Mutating a minibinder against the flagellar protein FliJ

The target is bacterial FliJ: MADLDPLIRFRKHTVDEKQKILSQLYRDAENLERQRQAIIDKMEREKKLAEEMNAPEALTYLGRYLEGARKKVKIYDAAIKKIEIRIVAAQEDIREAFAEQKKVEITQANRKAEEKKARDHKDDQEMDDIALDGFRRKKDE

The starting binder is: MSLKEILDALQEQFLKVQDELNEAVKKAKGGARELAIASRRFLLAFLELIQKVSDMVDEEEKRKQ

Here is the predicted structure of the unmutated complex.
Amino acid sequence: MADLDPLIRFRKHTVDEKQKILSQLYRDAENLERQRQAIIDKMEREKKLAEEMNAPEALTYLGRYLEGARKKVKIYDAAIKKIEIRIVAAQEDIREAFAEQKKVEITQANRKAEEKKARDHKDDQEMDDIALDGFRRKKDE
Amino acid sequence: MSLKEILDALQEQFLKVQDELNEAVKKAKGGARELAIASRRFLLAFLELIQKVSDMVDEEEKRKQ
Repeated sequence: MADLDPLIRFRKHTVDEKQKILSQLYRDAENLERQRQAIIDKMEREKKLAEEMNAPEALTYLGRYLEGARKKVKIYDAAIKKIEIRIVAAQEDIREAFAEQKKVEITQANRKAEEKKARDHKDDQEMDDIALDGFRRKKDE
Repeated sequence: MSLKEILDALQEQFLKVQDELNEAVKKAKGGARELAIASRRFLLAFLELIQKVSDMVDEEEKRKQ
């Protein structure tokens, strides 16, 4: 049976690449959340300003502004929800890749342990044979 | 328990914590939600570090063989 070390390295690389994908998804979600919050913060500032002015023209402007801003927030909400779905899927991919990595590593470790036991037994027998041969030669005068 | 087994167990536990953080993001609002989002990023960085340390342990064991 062939050595599993190359497969182990491939699977570790796969886990690492999936972790990088997940890291980018987290960054994208964080950026979208900040942009969404900035819109909400500006909506509050515009609302306070229009209320302080208490003029018909300011209230009409506020209504148009809030309608547009709410539509933008909904777009960010939808994009964030899509990224959250991808985050969950990427986390599941990492769990699967990690589980497969561990299965291969455990299989290889068990095989190496059995091979070491066989080598140690063979080495012990070869050493006994050498010592016995040397003893027999000394007895022959 | 070997260092490698400890690192593997820690990776498994941190993946479970990520599930809890995802639920917190869904339920929390305002600053608590932002904290949960940032915490997911930090937890992933910790998982990446643990993987690198585990790889270093594996490489050192190969050199001794």

All structures and binding changes here are computed predictions, not measurements.

The first mutant changes the binder's arginine 41 to glutamine and leucine 44 to valine. In the second helix, Arg41 touches the target's Glu30 near Arg27, while Leu44 rests against target Gln19, Leu22, Ser23 and Tyr26. Claim: this mutant binds better. Agree or disagree?

Result: Disagree; predicted binding is far worse, with no reliable placement on FliJ. Shorter side chains may lose packing, but neither mutation can be blamed alone.

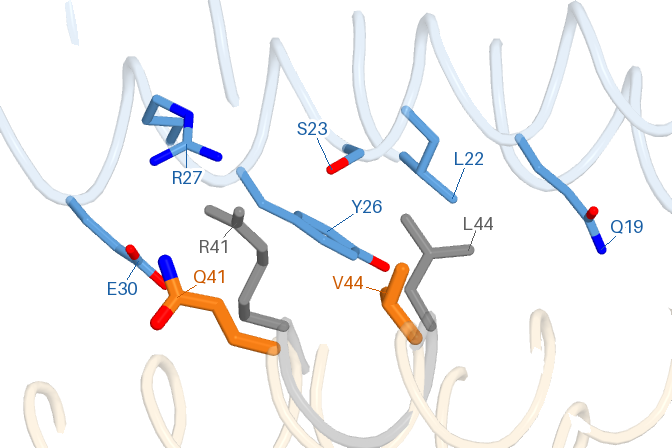
Arginine 41 to glutamine and leucine 44 to valine, overlaid on the earlier pose near target Tyr26 and Glu30, with old side chains gray, new ones orange and target residues blue. Each close-up shows one of several predicted models, with close polar atoms joined by dashes; the text goes by what most predictions agree on, which may be fewer bonds.

Would arginine 41 to glutamate alone, beside the target's Arg27 and Glu30, count as affinity maturation?

Result: No, predicted affinity erodes sharply, and no convincing complex forms. Repulsion from Glu30 may outweigh any attraction to Arg27.

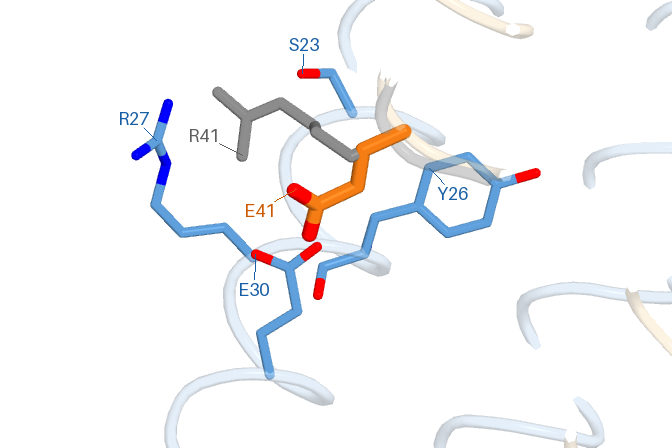
Arginine 41 to glutamate, overlaid on the earlier pose near target Arg27 and Glu30.

The binder's Lys62 lies near another positive residue, the target's Arg9. Could lysine 62 to alanine weaken the interaction?

Result: Yes, it is predicted to weaken it greatly, leaving the binding mode uncertain. The contacts do not explain why removing an apparent repulsion hurts.

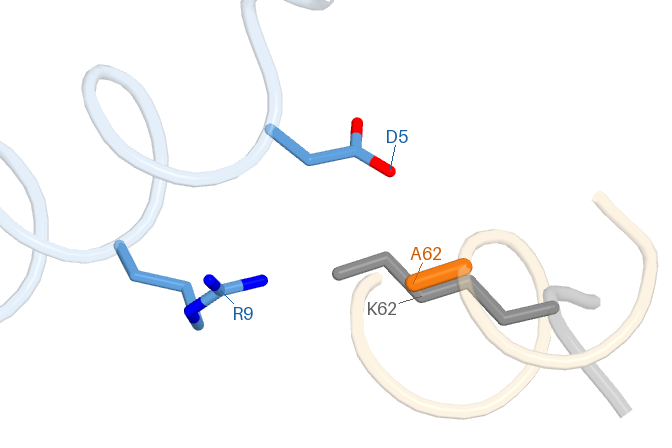
Lysine 62 to alanine, overlaid on the earlier pose near target Asp5 and Arg9.

The binder's Arg40 touches target Tyr26 and forms a salt bridge with Glu84. Is arginine 40 to glutamate, with lysine 62 to glutamine, worth synthesizing for tighter binding?

Result: No, it is expected to bind worse. Gln62 hydrogen-bonds to target Asp5, while Glu40 keeps the Tyr26 contact but loses the bridge, a plausible cost.

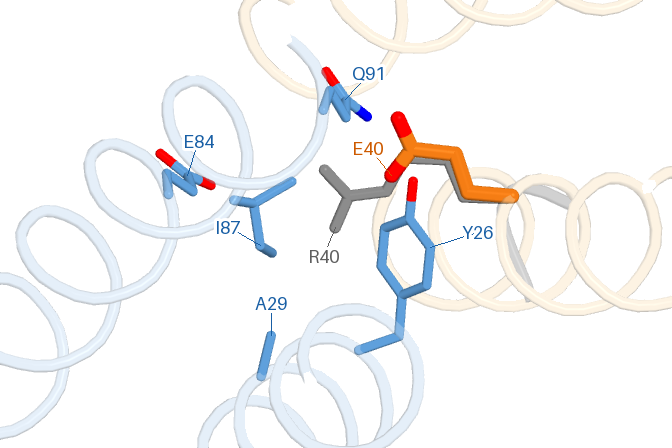
Arginine 40 to glutamate, with target Tyr26 and Glu84.

The binder's Ala38 only grazes target Glu30. Would alanine 38 to lysine, with lysine 62 to asparagine near target Arg9, be worth keeping?

Result: No, modelled binding declines steeply. Without a dependable complex, the cause stays unclear.

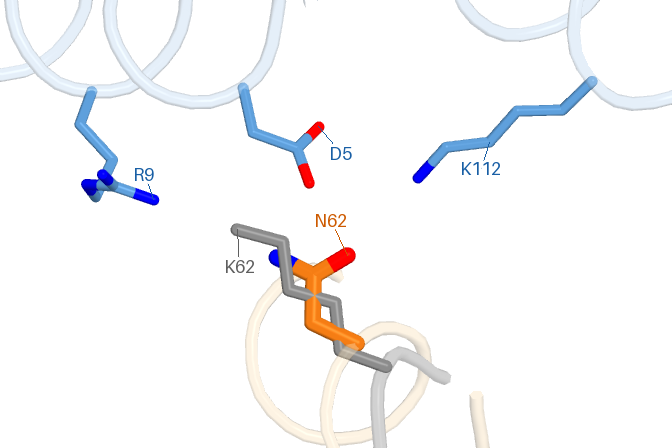
Lysine 62 to asparagine, overlaid on the earlier pose near target Asp5 and Arg9.

The binder's Asp55 pairs with target Lys12. Claim: aspartate 55 to asparagine makes a better binder. Agree or disagree?

Result: Disagree; predicted binding is far worse, with no settled pose. Asparagine has a similar shape but no charge, suggesting that this design depends on the salt bridge.

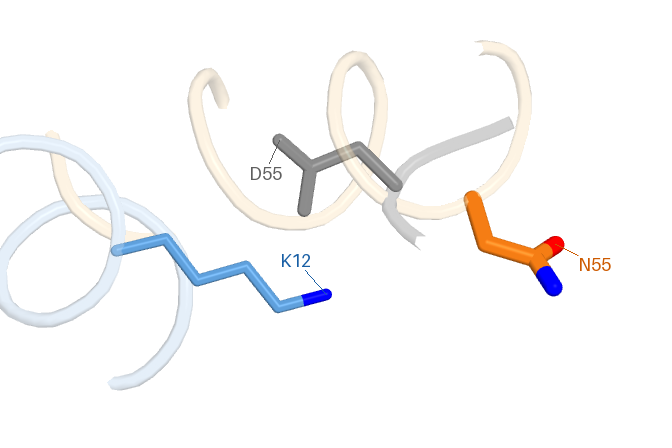
Aspartate 55 to asparagine, overlaid on the earlier pose near target Lys12.

The binder's terminal Gln65 brushes target Lys112. Would glutamine 65 to glutamate mature affinity?

Result: No, computed affinity falls despite a new salt bridge to Lys112. A bridge from a flexible end may be worth little, though that does not explain a loss.

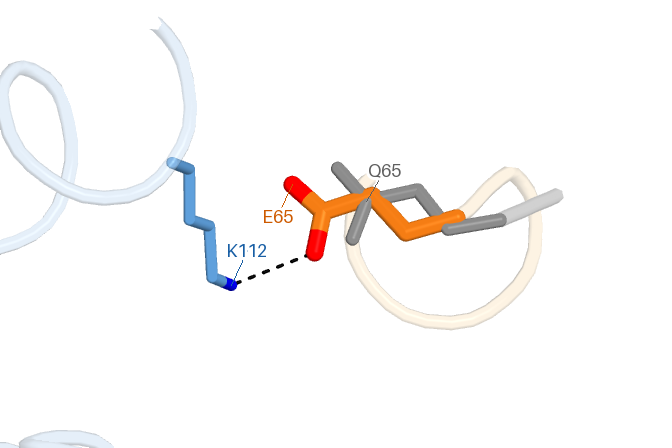
Glutamine 65 to glutamate, with target Lys112.

The binder's Asp19 pairs with target Arg95, and its Asp58 with target Lys12, near Glu105. Could aspartate 19 to glycine plus aspartate 58 to serine weaken the interaction?

Result: Yes, severely, in a prediction that cannot place the binder reliably. Both bridging charges disappear, and glycine may also loosen the first helix.

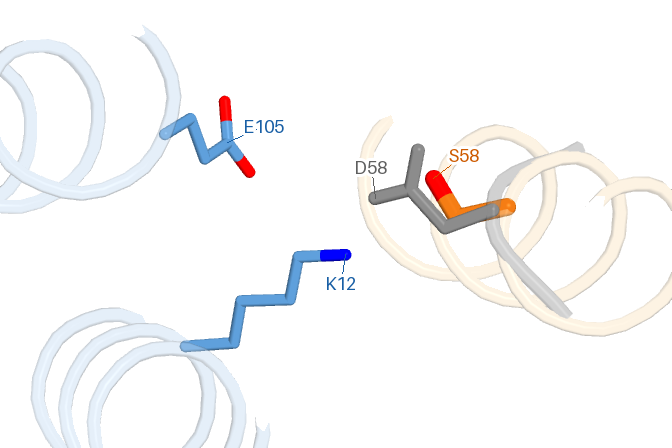
Aspartate 58 to serine, with target Lys12 and Glu105.

The binder's Val25 scarcely reaches target Glu84, and its Ala36 makes no lasting contact. Is valine 25 to isoleucine with alanine 36 to lysine worth synthesizing?

Result: Yes, predicted binding is far better, and both mutations carry forward in the best design so far. Neither new residue steadily touches FliJ, but binder Gln18 now meets target Gln91 and binder Gln51 hydrogen-bonds to target Gln19, while some first-helix contacts vanish. The benefit may be indirect, and cannot be assigned to either mutation.

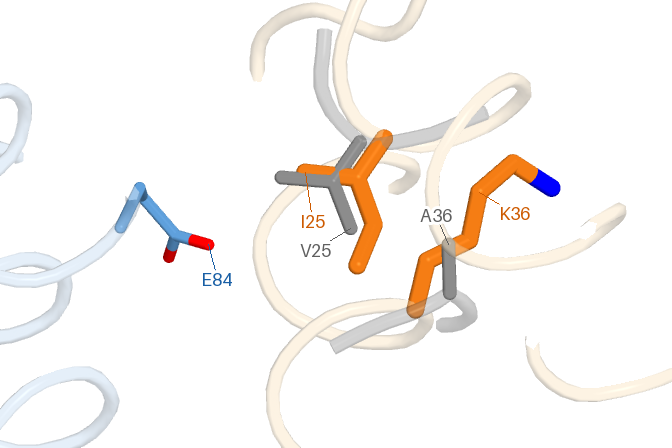
Valine 25 to isoleucine and alanine 36 to lysine, with target Glu84.

In this new background, binder Asp55 still bridges to target Lys12. If aspartate 55 to asparagine were adopted now, would it be worth keeping?

Result: Not especially; predicted binding barely changes. Asn55 touches Lys12 and hydrogen-bonds to it, which apparently suffices here. A mutation's cost can depend on its background.

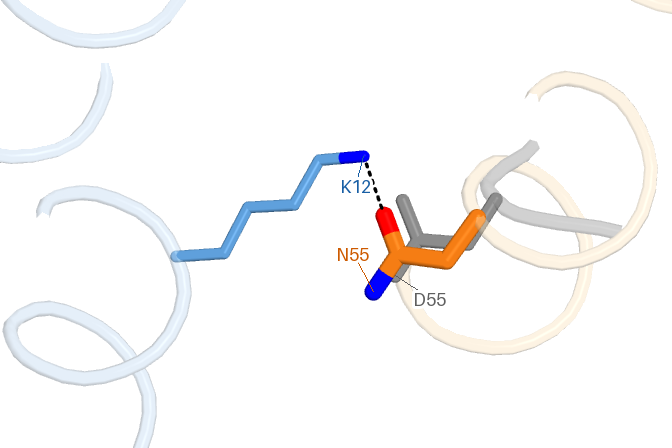
Aspartate 55 to asparagine, with target Lys12.

The binder's Arg41 now lies against target Tyr26, Arg27 and Glu30, forming a salt bridge with the last. Claim: arginine 41 to serine beats the best design so far. Agree or disagree?

Result: Disagree; they are predicted to be about equal. Ser41 hydrogen-bonds to Glu30, perhaps compensating for the lost bridge.

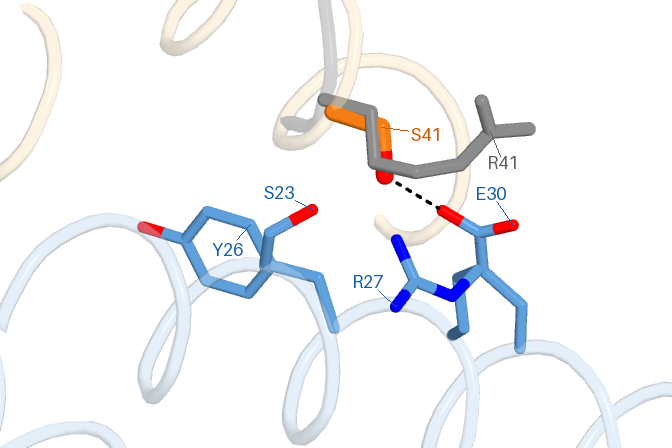
Arginine 41 to serine, with target Tyr26, Arg27 and Glu30.

On the first helix, the binder's Gln18 rests against target Gln91. Would glutamine 18 to leucine be affinity-maturing?

Result: No, modelled affinity drops sharply. Leu18 only skims target Tyr26 and Gln91, suggesting that glutamine's reach and polar tip suit this spot better.

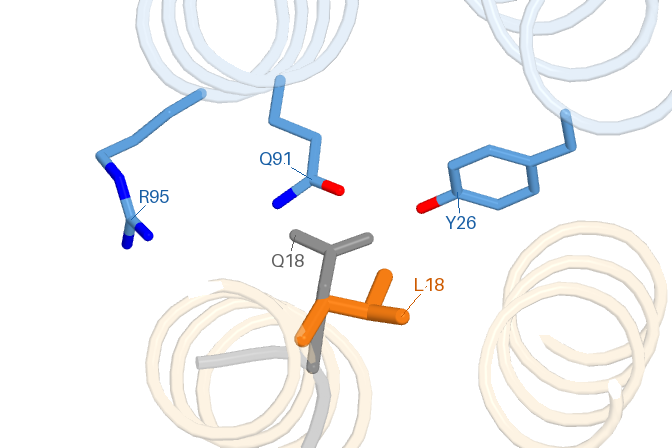
Glutamine 18 to leucine, with target Tyr26, Gln91 and Arg95.

Could glutamine 18 to tryptophan with aspartate 19 to serine, at the binder's contacts with target Gln91 and Arg95, weaken the interaction?

Result: Yes, predicted binding is much weaker, and no clear pose emerges. The bulky ring, the lost salt bridge or both could be responsible.

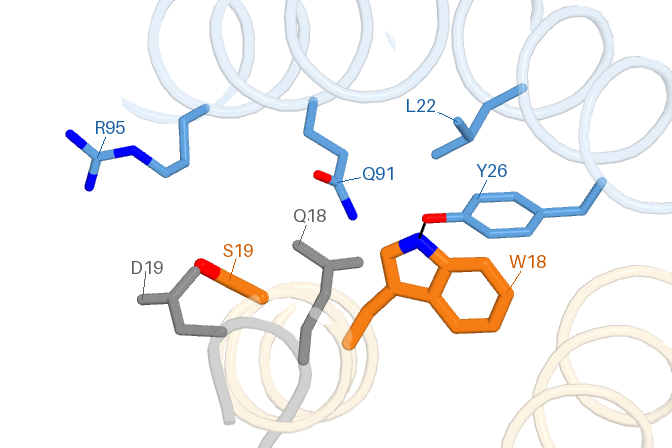
Glutamine 18 to tryptophan and aspartate 19 to serine, with target Gln91 and Arg95.

The binder's Leu21, also on the first helix, has no persistent contact with FliJ. Is leucine 21 to tyrosine worth making for tighter binding?

Result: Yes, predicted binding improves, and this becomes the best design so far. Tyr21 makes no steady contact either, but the binder shifts: its Lys4 pairs with target Glu105 and its Leu15 meets target Arg95, while its Ile37 leaves target Glu30. The gain may come from this reseating.

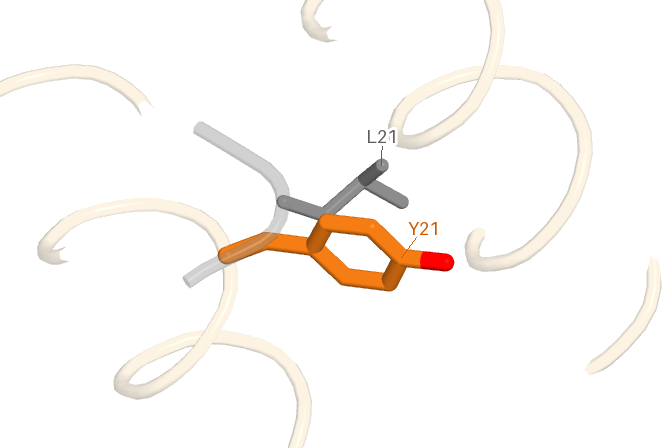
Leucine 21 to tyrosine, with no target residue close enough to show.

The binder's Ile37 touches target Glu33, and its Leu43 touches target Tyr26. Would isoleucine 37 to asparagine with leucine 43 to tyrosine be worth keeping?

Result: No, computed binding declines greatly. Both contacts persist, but binder Arg41 and Glu48 lose their bridges to target Glu30 and Arg27. New hydrogen bonds elsewhere apparently fail to compensate.

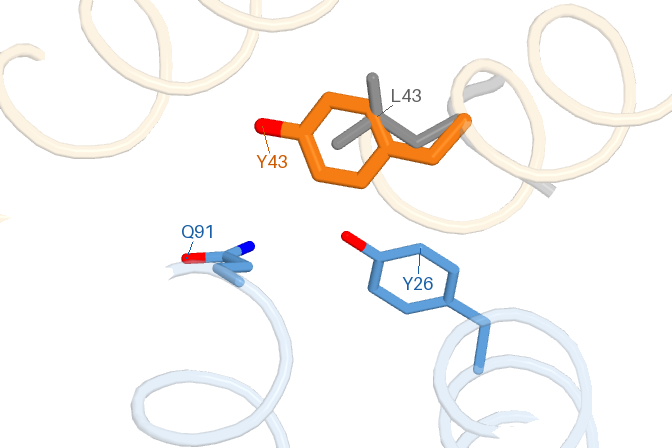
Leucine 43 to tyrosine, with target Tyr26 and Gln91.

The binder's Leu44 nestles against target Ser23, Tyr26 and Arg27. Claim: leucine 44 to phenylalanine improves binding. Agree or disagree?

Result: Disagree; the prediction is about equal. Phe44 touches the same residues, while some contacts with target Lys12 and Asp16 are lost. The ring seems to fit without adding anything.

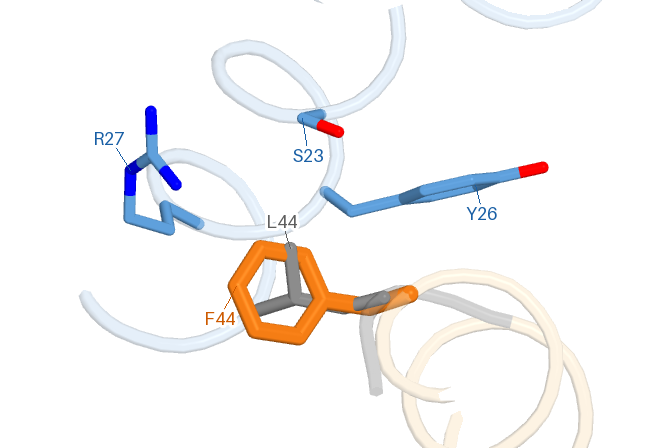
Leucine 44 to phenylalanine, with target Ser23, Tyr26 and Arg27.

The binder's Gln11 hydrogen-bonds to target Gln19 and leans on Phe98. Would glutamine 11 to methionine mature affinity?

Result: No, predicted affinity stays flat. Met11 loses the hydrogen bond but still touches Phe98, so packing may be what matters here.

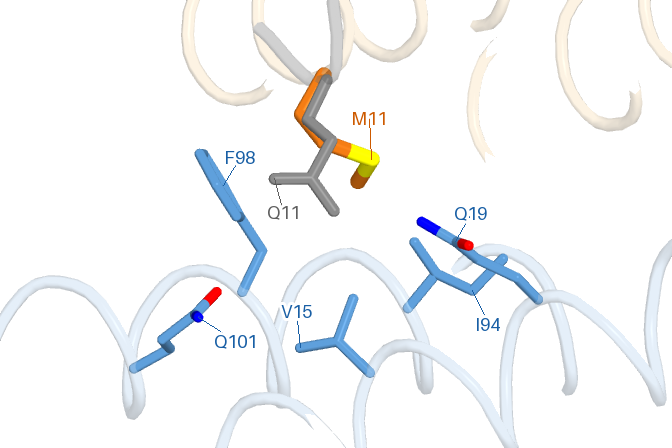
Glutamine 11 to methionine, with target Gln19 and Phe98.

The binder's Asp8 sits near the like-charged target Glu105, and its Ser54 hydrogen-bonds to target Lys12 and Asp16. Could aspartate 8 to phenylalanine with serine 54 to glutamine weaken the interaction?

Result: Unlikely; it is expected to stay similar. Phe8 contacts target Gln101, Lys102 and Glu105, and Gln54 hydrogen-bonds to target Gln101. Binder Leu47 and Val57 lose packing, possibly cancelling those gains.

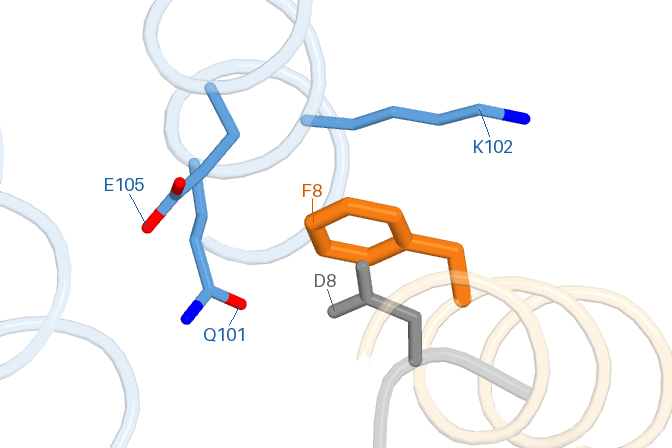
Aspartate 8 to phenylalanine, with target Gln101, Lys102 and Glu105.

The binder's Arg40 now touches target Tyr26 and Ala29 and bridges to Glu33 and Glu84. Is arginine 40 to glutamate alone worth synthesizing?

Result: No, it is predicted to bind worse. Glu40 still touches Tyr26 but loses both bridges and sits near the negative Glu33, so charge is the likely cause.

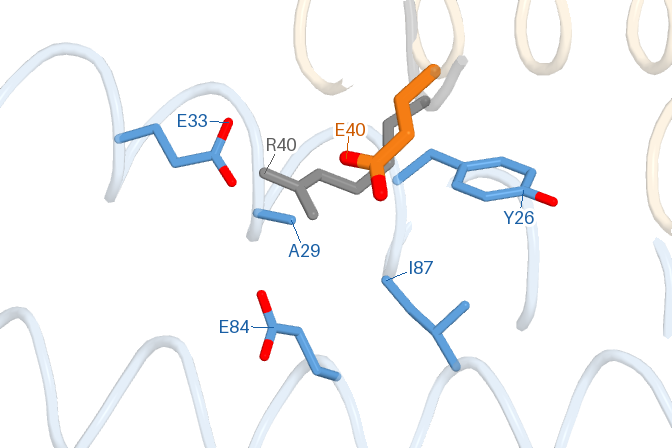
Arginine 40 to glutamate, with target Tyr26, Glu33 and Glu84.

The best design overall carries valine 25 to isoleucine, alanine 36 to lysine and leucine 21 to tyrosine. Its interface is confidently modelled, and it is predicted to bind far better than the start.

Its sequence is: MSLKEILDALQEQFLKVQDEYNEAIKKAKGGARELKIASRRFLLAFLELIQKVSDMVDEEEKRKQ

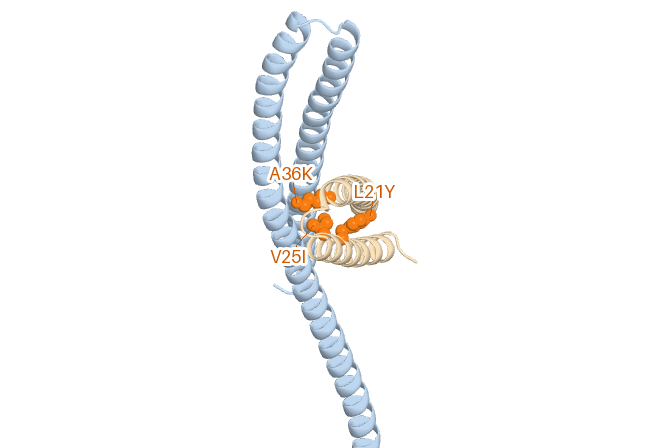
The final complex, with FliJ pale blue, the binder pale orange and the changed side chains as orange spheres.

So what does FliJ want from a binder? The predictions favor a hydrophobic centre, with binder Leu43, Leu44 and Leu47 around target Tyr26, and binder Gln11 and Leu15 against target Phe98. Phenylalanine at 44 and methionine at 11 are tolerated without gain. Nearby, the polar binder residues Gln18 and Asn22 meet target Gln91.

Around that centre, they favor complementary charges. The binder's positive Arg33, Lys36, Arg40 and Arg41 face the target's acidic Glu30, Glu33, Asp77 and Glu84, while its negative Asp19, Glu48 and Asp58 pair with target Arg95, Arg27 and Lys12, respectively.

The predictions discourage glutamate at binder positions 40, 41 and 65, leucine at 18 and, at least in the starting design, replacing Lys62. The gains come from positions that initially have little or no target contact, so the predictions favor preserving the centre and its charge pairs while exploring the residues beside them.